Sequence changes in a minibinder designed against a WXG100 family protein

The target was a WXG100 family type VII secretion target from Actinomycetes.

Target sequence: MADINVTYGEMRQAAGQLTNFENQAGDVLKQAQAMITNLVNGGFVTAQASKAFDESYGNFTKGATQMLSGMTGMCDYLKQAADQMEHMDTSLANAIKGK

Starting binder sequence: PEEKKEEKELEEAAELIMKLLKLMDELIDWLGKIKKAVKKSPPGPHKYVIVKPLARMIQAAREFKADIKVLLPFLREMRKEVEE

All structures and effects described here were computed by a structure prediction model, and real binding may differ.

The first design, Glu12→Met/Leu23→Ala/Trp30→Val/Pro42→Tyr, ranked worse than the starting sequence, which remained the parent. In the binder's first helix, Trp30 had covered target Ala14, Gln17, Leu18 and Phe21, whereas valine reached only Ala14. Ala23 traded target Gln24 and Ala25 for Phe21, Met12 stayed against Met35, and Tyr42 in the loop met Met85 instead of Ile4. The smaller side chains may have left the helix less well seated.

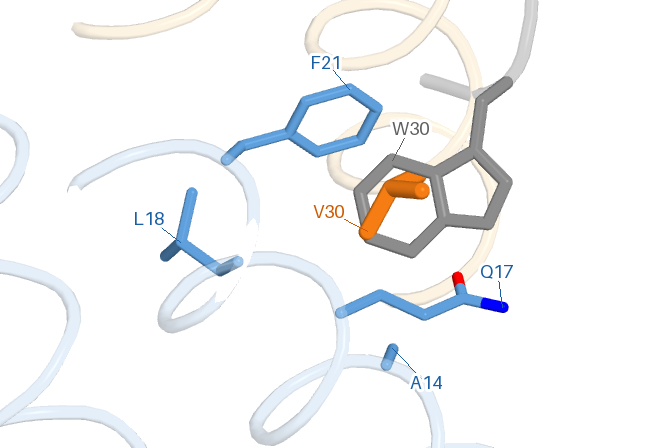
Trp30→Val beside target Ala14, Gln17, Leu18 and Phe21, with the old side chain gray, the new one orange and target residues blue. Each close-up shows one of several predicted models, with close polar atoms joined by dashes; only those that persist from model to model count as bonds in the text.

Leu23→Met/Trp30→Gly/Ser41→Met/Phe64→Lys was predicted to be very harmful, and no reliable complex emerged. Phe64, in the binder's second helix, had lain against target Phe60, Gly63, Ala64 and Met67. Lysine would bring a charge to this nonpolar patch, while glycine at position 30 would remove the indole and could loosen the first helix.

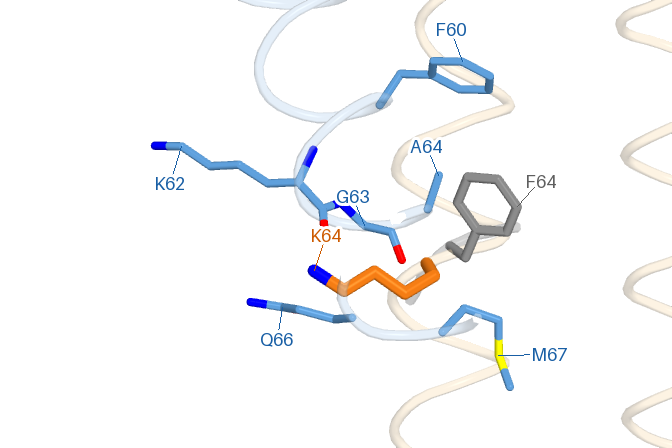
Phe64→Lys, laid onto the parent's pose, with target Phe60, Lys62, Gly63, Ala64, Gln66 and Met67.

The combination Glu6→Phe/Leu16→Val/Leu23→Gln/Ala61→Met was computed to be strongly unfavorable, leaving the binder's placement uncertain. In the parent sequence, binder Leu16 touched target Val28, Gln31 and Ala32, and Ala61 sat against Met67. Crowding at position 61 or added polarity at position 23 could have contributed, but neither was tested alone.

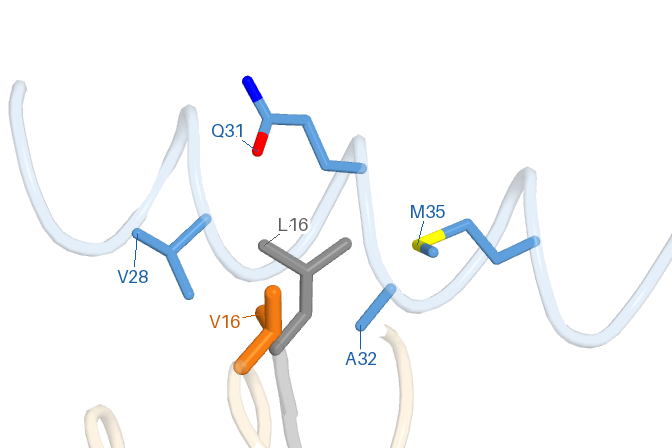
Leu16→Val with target Val28, Gln31, Ala32 and Met35.

Leu10→Trp/Leu16→Trp/Glu26→His/Leu71→Ser ranked far worse and could not be positioned with confidence. Binder Leu71 had nestled among target Phe53, Ser56, Tyr57 and Phe60, with a backbone hydrogen bond to Ser56. A small, polar serine would probably leave this aromatic site underfilled, and the new tryptophans may have been hard to accommodate.

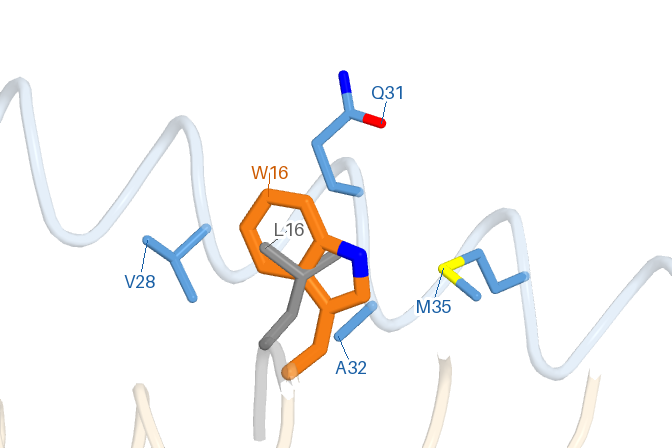
Leu16→Trp with target Val28, Gln31, Ala32 and Met35.

The aromatic set Leu16→Tyr/Leu20→Tyr/His46→Trp/Met57→Phe was predicted to be highly deleterious. Binder Leu20 had fitted among target Ala25, Val28, Leu29 and Phe60, but tyrosine lost Val28 and Phe60. Phe57 lost target Leu18, Trp46 lost Met11, and Tyr16 shifted from Ala32 to Met35. Rigid rings seemed to fit the central sites less well than aliphatic chains.

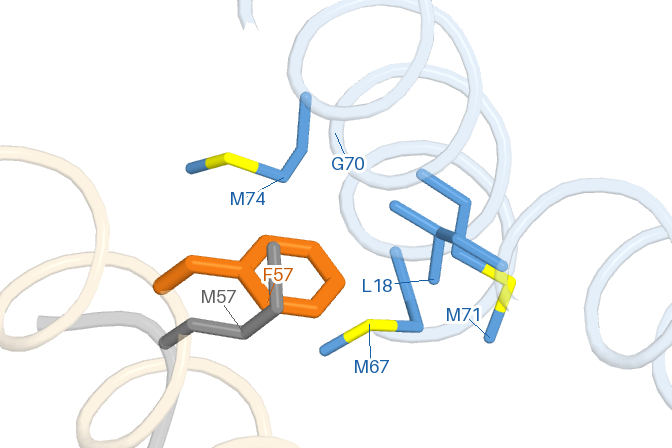
Met57→Phe with target Leu18, Met67, Gly70, Met71 and Met74.

Leu20→Phe/Glu26→Trp/Met57→Trp/Ala61→Lys ranked much worse than the parent sequence. Phe20 left target Val28 and Phe60 for Met67 and Met71, and Trp57 lost Leu18. Trp26 and Lys61 kept their positions' target partners, Phe21 and Met67 respectively. Binder Leu27 and Trp30 also lost contacts, suggesting that the added bulk displaced its neighbors.

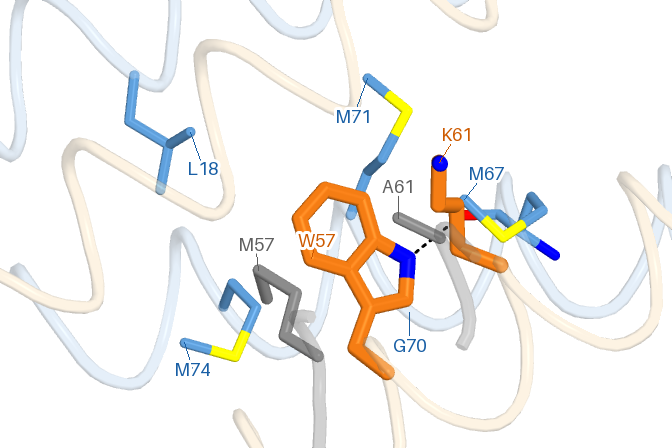
Met57→Trp/Ala61→Lys with target Leu18, Met67, Gly70, Met71 and Met74.

Glu2→His/Leu16→Thr/Ala60→Thr/Phe74→Val was computed to be favorable and became the parent sequence. Binder Ala60 had only grazed target Met67, whereas threonine rested against both Gln66 and Met67. Thr16 preserved the contacts with target Val28, Gln31 and Ala32, and Val74 kept Ala52 and Phe53 but gave up Ser56. Position 2 had no lasting contact before or after. Better filling at position 60 may have helped, although no mutation could be credited individually.

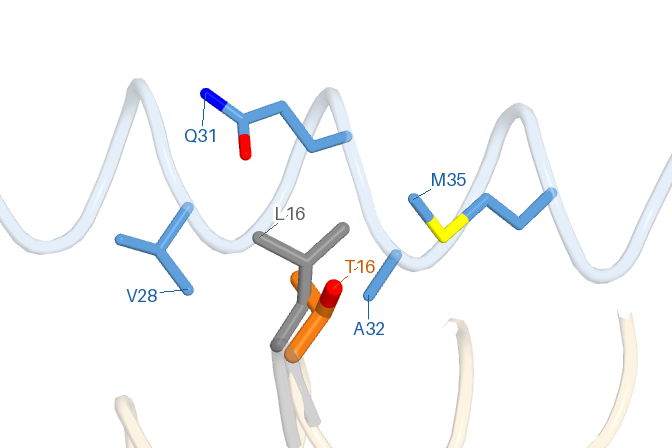
Leu16→Thr with target Val28, Gln31, Ala32 and Met35.

On this background, Glu6→Asp/Ala13→Gln/Leu20→Ile/Leu27→Arg was predicted to be severely harmful and yielded no dependable binding mode. Binder Leu27 had contacted target Phe21 and Met71, hydrophobic partners poorly suited to arginine. Gln13 added bulk opposite target Met35, and isoleucine, which branches nearer the backbone, may not have reproduced the fit of Leu20.

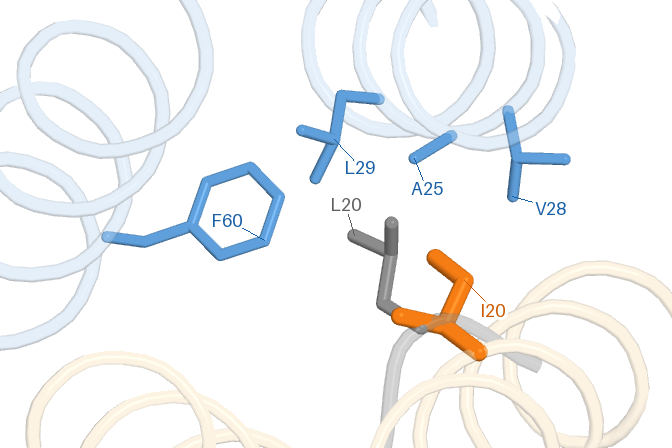
Leu20→Ile with target Ala25, Val28, Leu29 and Phe60.

Leu20→Met/Met57→Arg/Ile68→Leu/Leu71→Gly ranked far worse, with no well-defined complex. Arg57 introduced a charge where methionine had met target Met67, Gly70 and Met71, and Gly71 removed the side chain facing Ser56, Tyr57 and Phe60. Either could have outweighed the conservative mutations at positions 20 and 68, which both bordered target Phe60.

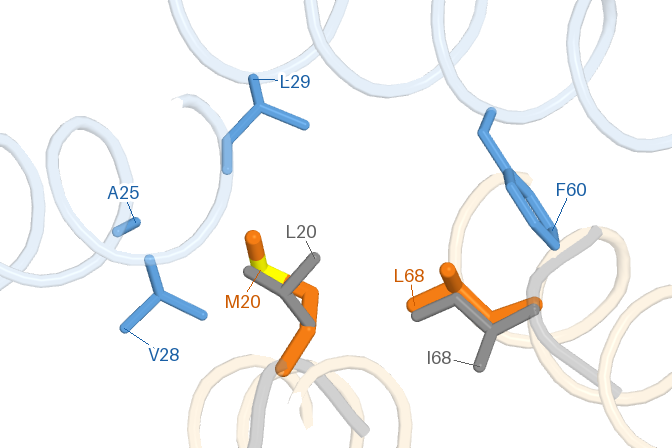
Leu20→Met/Ile68→Leu with target Ala25, Val28, Leu29 and Phe60.

Leu10→Phe/Ala37→Arg/Met78→Asn/Val82→Met was predicted to be neutral, and the parent sequence was retained. Phe10 kept target Leu39 and Phe44, and Met82 kept Phe44. Arg37 formed a salt bridge with target Glu10, where alanine had made no steady contact, while Asn78 only brushed the Phe44, Val45 and Phe53 surface that methionine had covered. The gain and loss may have canceled, or both may have mattered little.

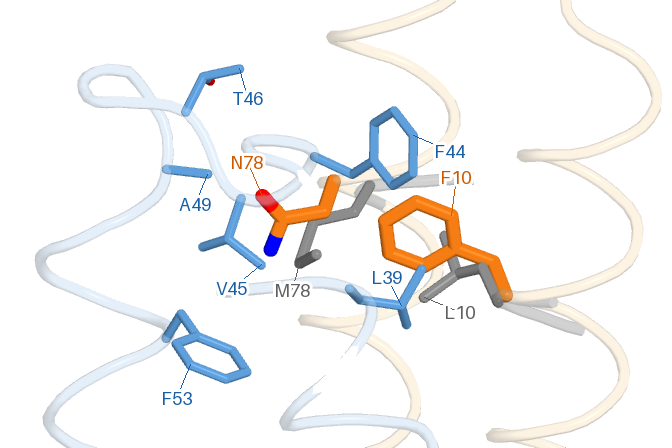
Met78→Asn/Leu10→Phe with target Leu39, Phe44, Val45, Thr46, Ala49 and Phe53.

Met24→Asn/Pro42→Lys/His46→Phe/Val74→Ala was predicted to be harmless but brought no advance, so it was not kept. Phe46 added target Met11 and Ala81 to the existing Met85 contact. Asn24 largely withdrew from target Met67, Ala74 retained only Phe53, and loop position 42 remained marginal. The wider hydrophobic contact at position 46 possibly offset these losses.

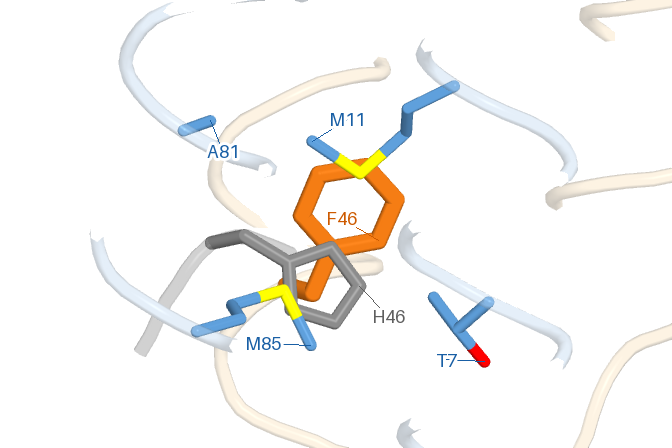
His46→Phe with target Thr7, Met11, Ala81 and Met85.

Leu20→Tyr/Pro45→Ala/His46→Val/Val74→His was computed to be markedly unfavorable. Tyr20 again failed to contact target Phe60, and binder Ile17 lost that partner too. Ala45 gave up target Met88, whereas Val46 kept Met85 and His74 kept Ala52 and Phe53. The recurrence suggested that a ring at position 20 fitted poorly between the target's helices.

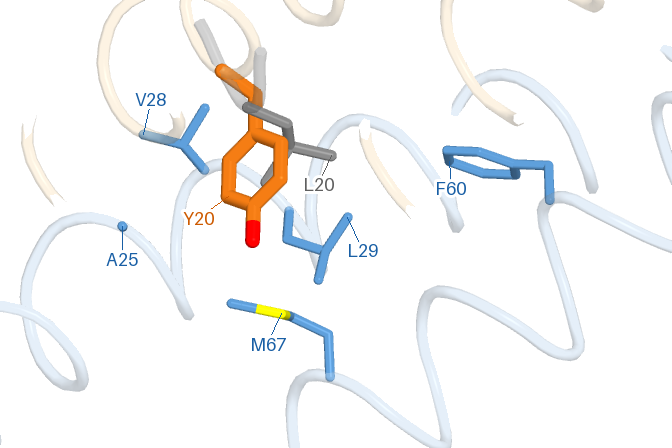
Leu20→Tyr with target Ala25, Val28, Leu29, Phe60 and Met67.

Leu23→Ala/Ala37→Trp/Leu71→Ser/Leu75→Thr ranked much worse, and the model could not settle on an arrangement. Binder Leu71 and Leu75 had together covered target Phe53, Tyr57 and Phe60. Small hydroxyl-bearing side chains would cover these rings poorly, and Ala23 would offer less surface to target Gln24 and Ala25.

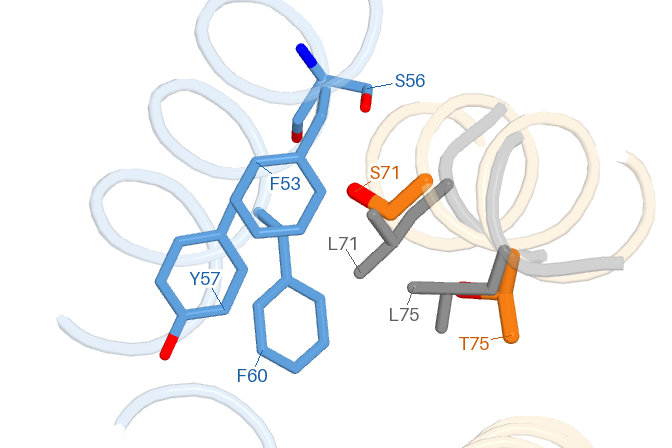
Leu71→Ser/Leu75→Thr, laid onto the parent's pose, with target Phe53, Ser56, Tyr57 and Phe60.

Leu20→Val/Met24→Ile/Leu27→Thr/Trp30→Phe, all in the first helix, was predicted to be strongly deleterious. Val20 lost target Ala25 and Phe60, Thr27 exchanged Phe21 and Met71 for Met67, and Phe30 also lost Phe21. Ile24 stayed against target Met67. The shorter, β-branched residues at positions 20 and 27 apparently lacked the reach of leucine.

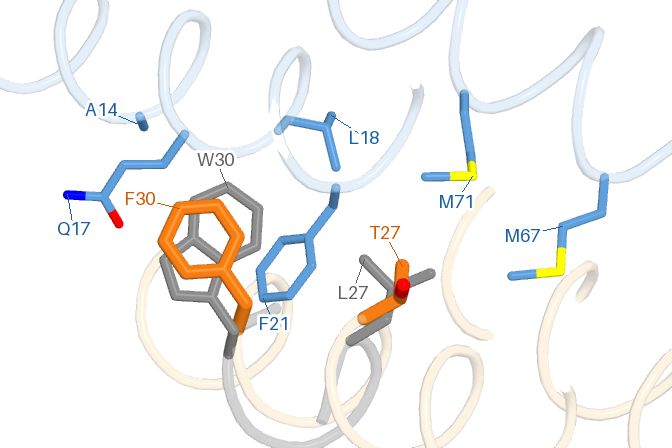
Trp30→Phe/Leu27→Thr with target Ala14, Gln17, Leu18, Phe21, Met67 and Met71.

Glu9→Leu/Thr16→Tyr/Trp30→Ser/Thr60→Ile ranked about level with the parent sequence and was set aside. Leu9 engaged target Met35 and Leu39, where glutamate had only skimmed Leu39. Tyr16 added target Met35, and Ile60 kept Gln66 and Met67. Ser30 retained only target Phe21, so Trp30 was dispensable here, perhaps because of the new contacts. The result also suggested that Tyr16 alone had not caused the earlier aromatic set's decline.

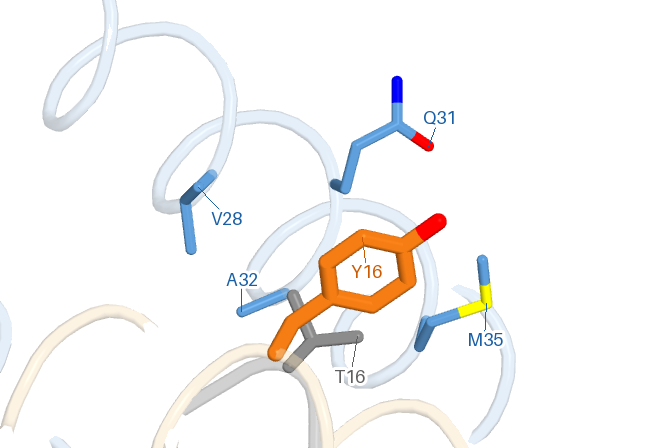
Thr16→Tyr with target Val28, Gln31, Ala32 and Met35.

Leu20→Ile/Asp67→Gln/Leu71→Gln/Leu75→Val was computed to be very unfavorable and produced no trustworthy complex. Binder Leu20 and Leu71 had both contacted target Phe60, so reshaping one and making the other polar plausibly disturbed that site. Val75 also shortened the side chain facing target Phe53, and Gln67 removed a charge beside Asn59.

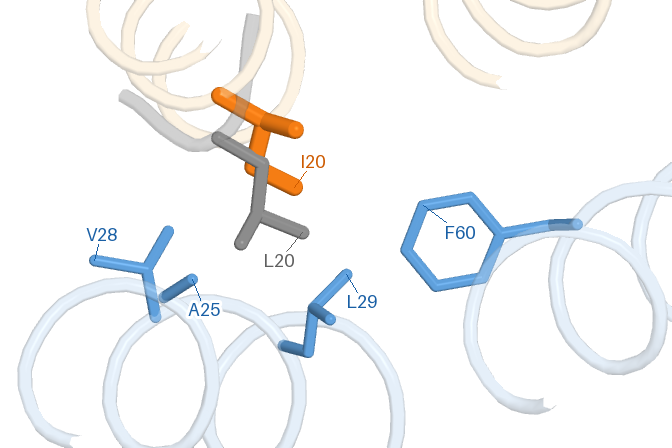
Leu20→Ile with target Ala25, Val28, Leu29 and Phe60.

Pro42→Glu/Leu54→Arg/Phe64→Met/Glu81→Val ranked far worse. Arg54 made only glancing contact with target Met74, against which leucine had rested, and binder Val49 lost its backbone hydrogen bond to target Tyr77. Met64 kept all the partners of phenylalanine, and positions 42 and 81 stayed peripheral. A charge beside Met74 or the loss of the flat ring may have been costly, but the contacts did not fully explain so large a drop.

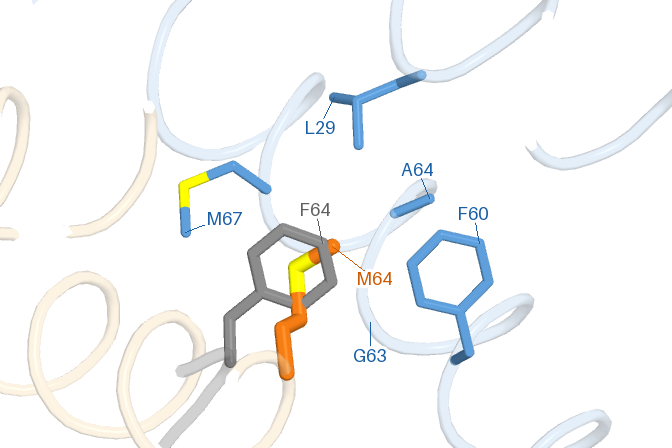
Phe64→Met with target Leu29, Phe60, Gly63, Ala64 and Met67.

Glu6→Ala/Glu9→Leu/Pro42→Lys/Met57→Leu was predicted to be beneficial and replaced the parent sequence. Leu9 lay against target Met35, Asn38, Leu39 and Phe44, a mostly nonpolar surface that glutamate had scarcely reached. Leu57 kept target Met67, Gly70 and Met71 and added Met74. Ala6 stayed on target Phe44, and Lys42 only grazed Asn5. The leucines probably improved hydrophobic packing, though Leu9 and Lys42 had each appeared in neutral designs and no mutation was isolated.

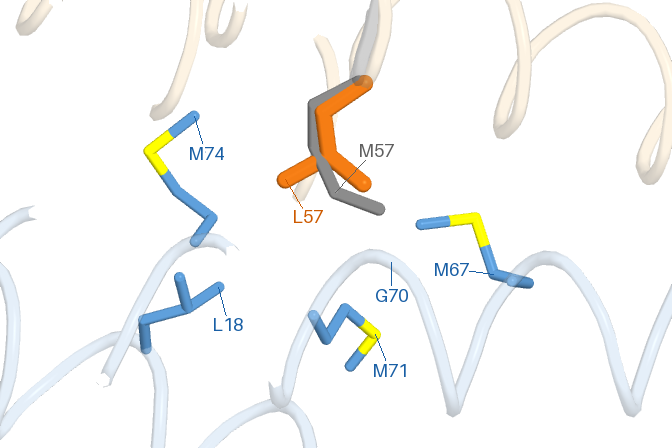
Met57→Leu with target Leu18, Met67, Gly70, Met71 and Met74.

This design was the best overall, ranking far better than the starting sequence with a confidently predicted interface. It carried Glu2→His/Glu6→Ala/Glu9→Leu/Leu16→Thr/Pro42→Lys/Met57→Leu/Ala60→Thr/Phe74→Val.

Final binder sequence: PHEKKAEKLLEEAAETIMKLLKLMDELIDWLGKIKKAVKKSKPGPHKYVIVKPLARLIQTAREFKADIKVLLPVLREMRKEVEE

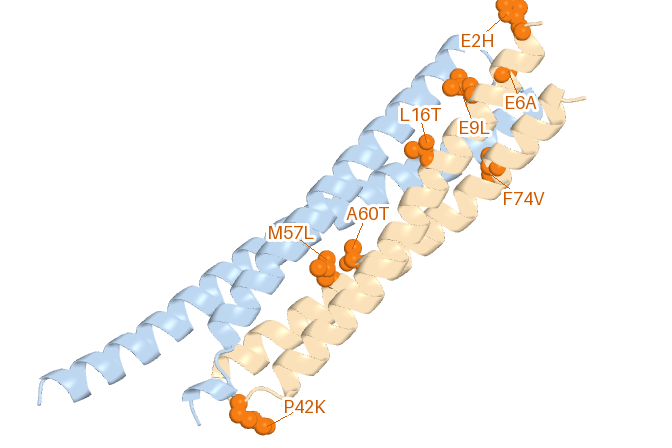
The final complex, with the target pale blue, the binder pale orange and side chains that differ from the start as orange spheres.

Overall, the predictions favored two helices presenting closely fitted hydrophobic side chains to the target's aromatic and methionine-rich face. The apparent core was binder Leu20, Phe64 and Leu71 around target Phe60, with Leu27 against Phe21 and Met71, and Leu75 against Phe53. Every design altering one of these ranked far worse, though always with other mutations present. Keeping Leu23, Leu54 and a small residue at position 61 was also favored. The best design added leucine at position 57 among the target's methionines, leucine at position 9 near Met35 and Leu39, and threonine at position 60 beside Gln66 and Met67.

Binder positions 16, 30, 46, 74 and 78 accepted quite different side chains in some combinations. The predictions disfavored designs with rings at positions 20 or 57, β-branched residues at position 20, charges at positions 27, 54, 57 or 64, and small or polar residues at positions 71 and 75.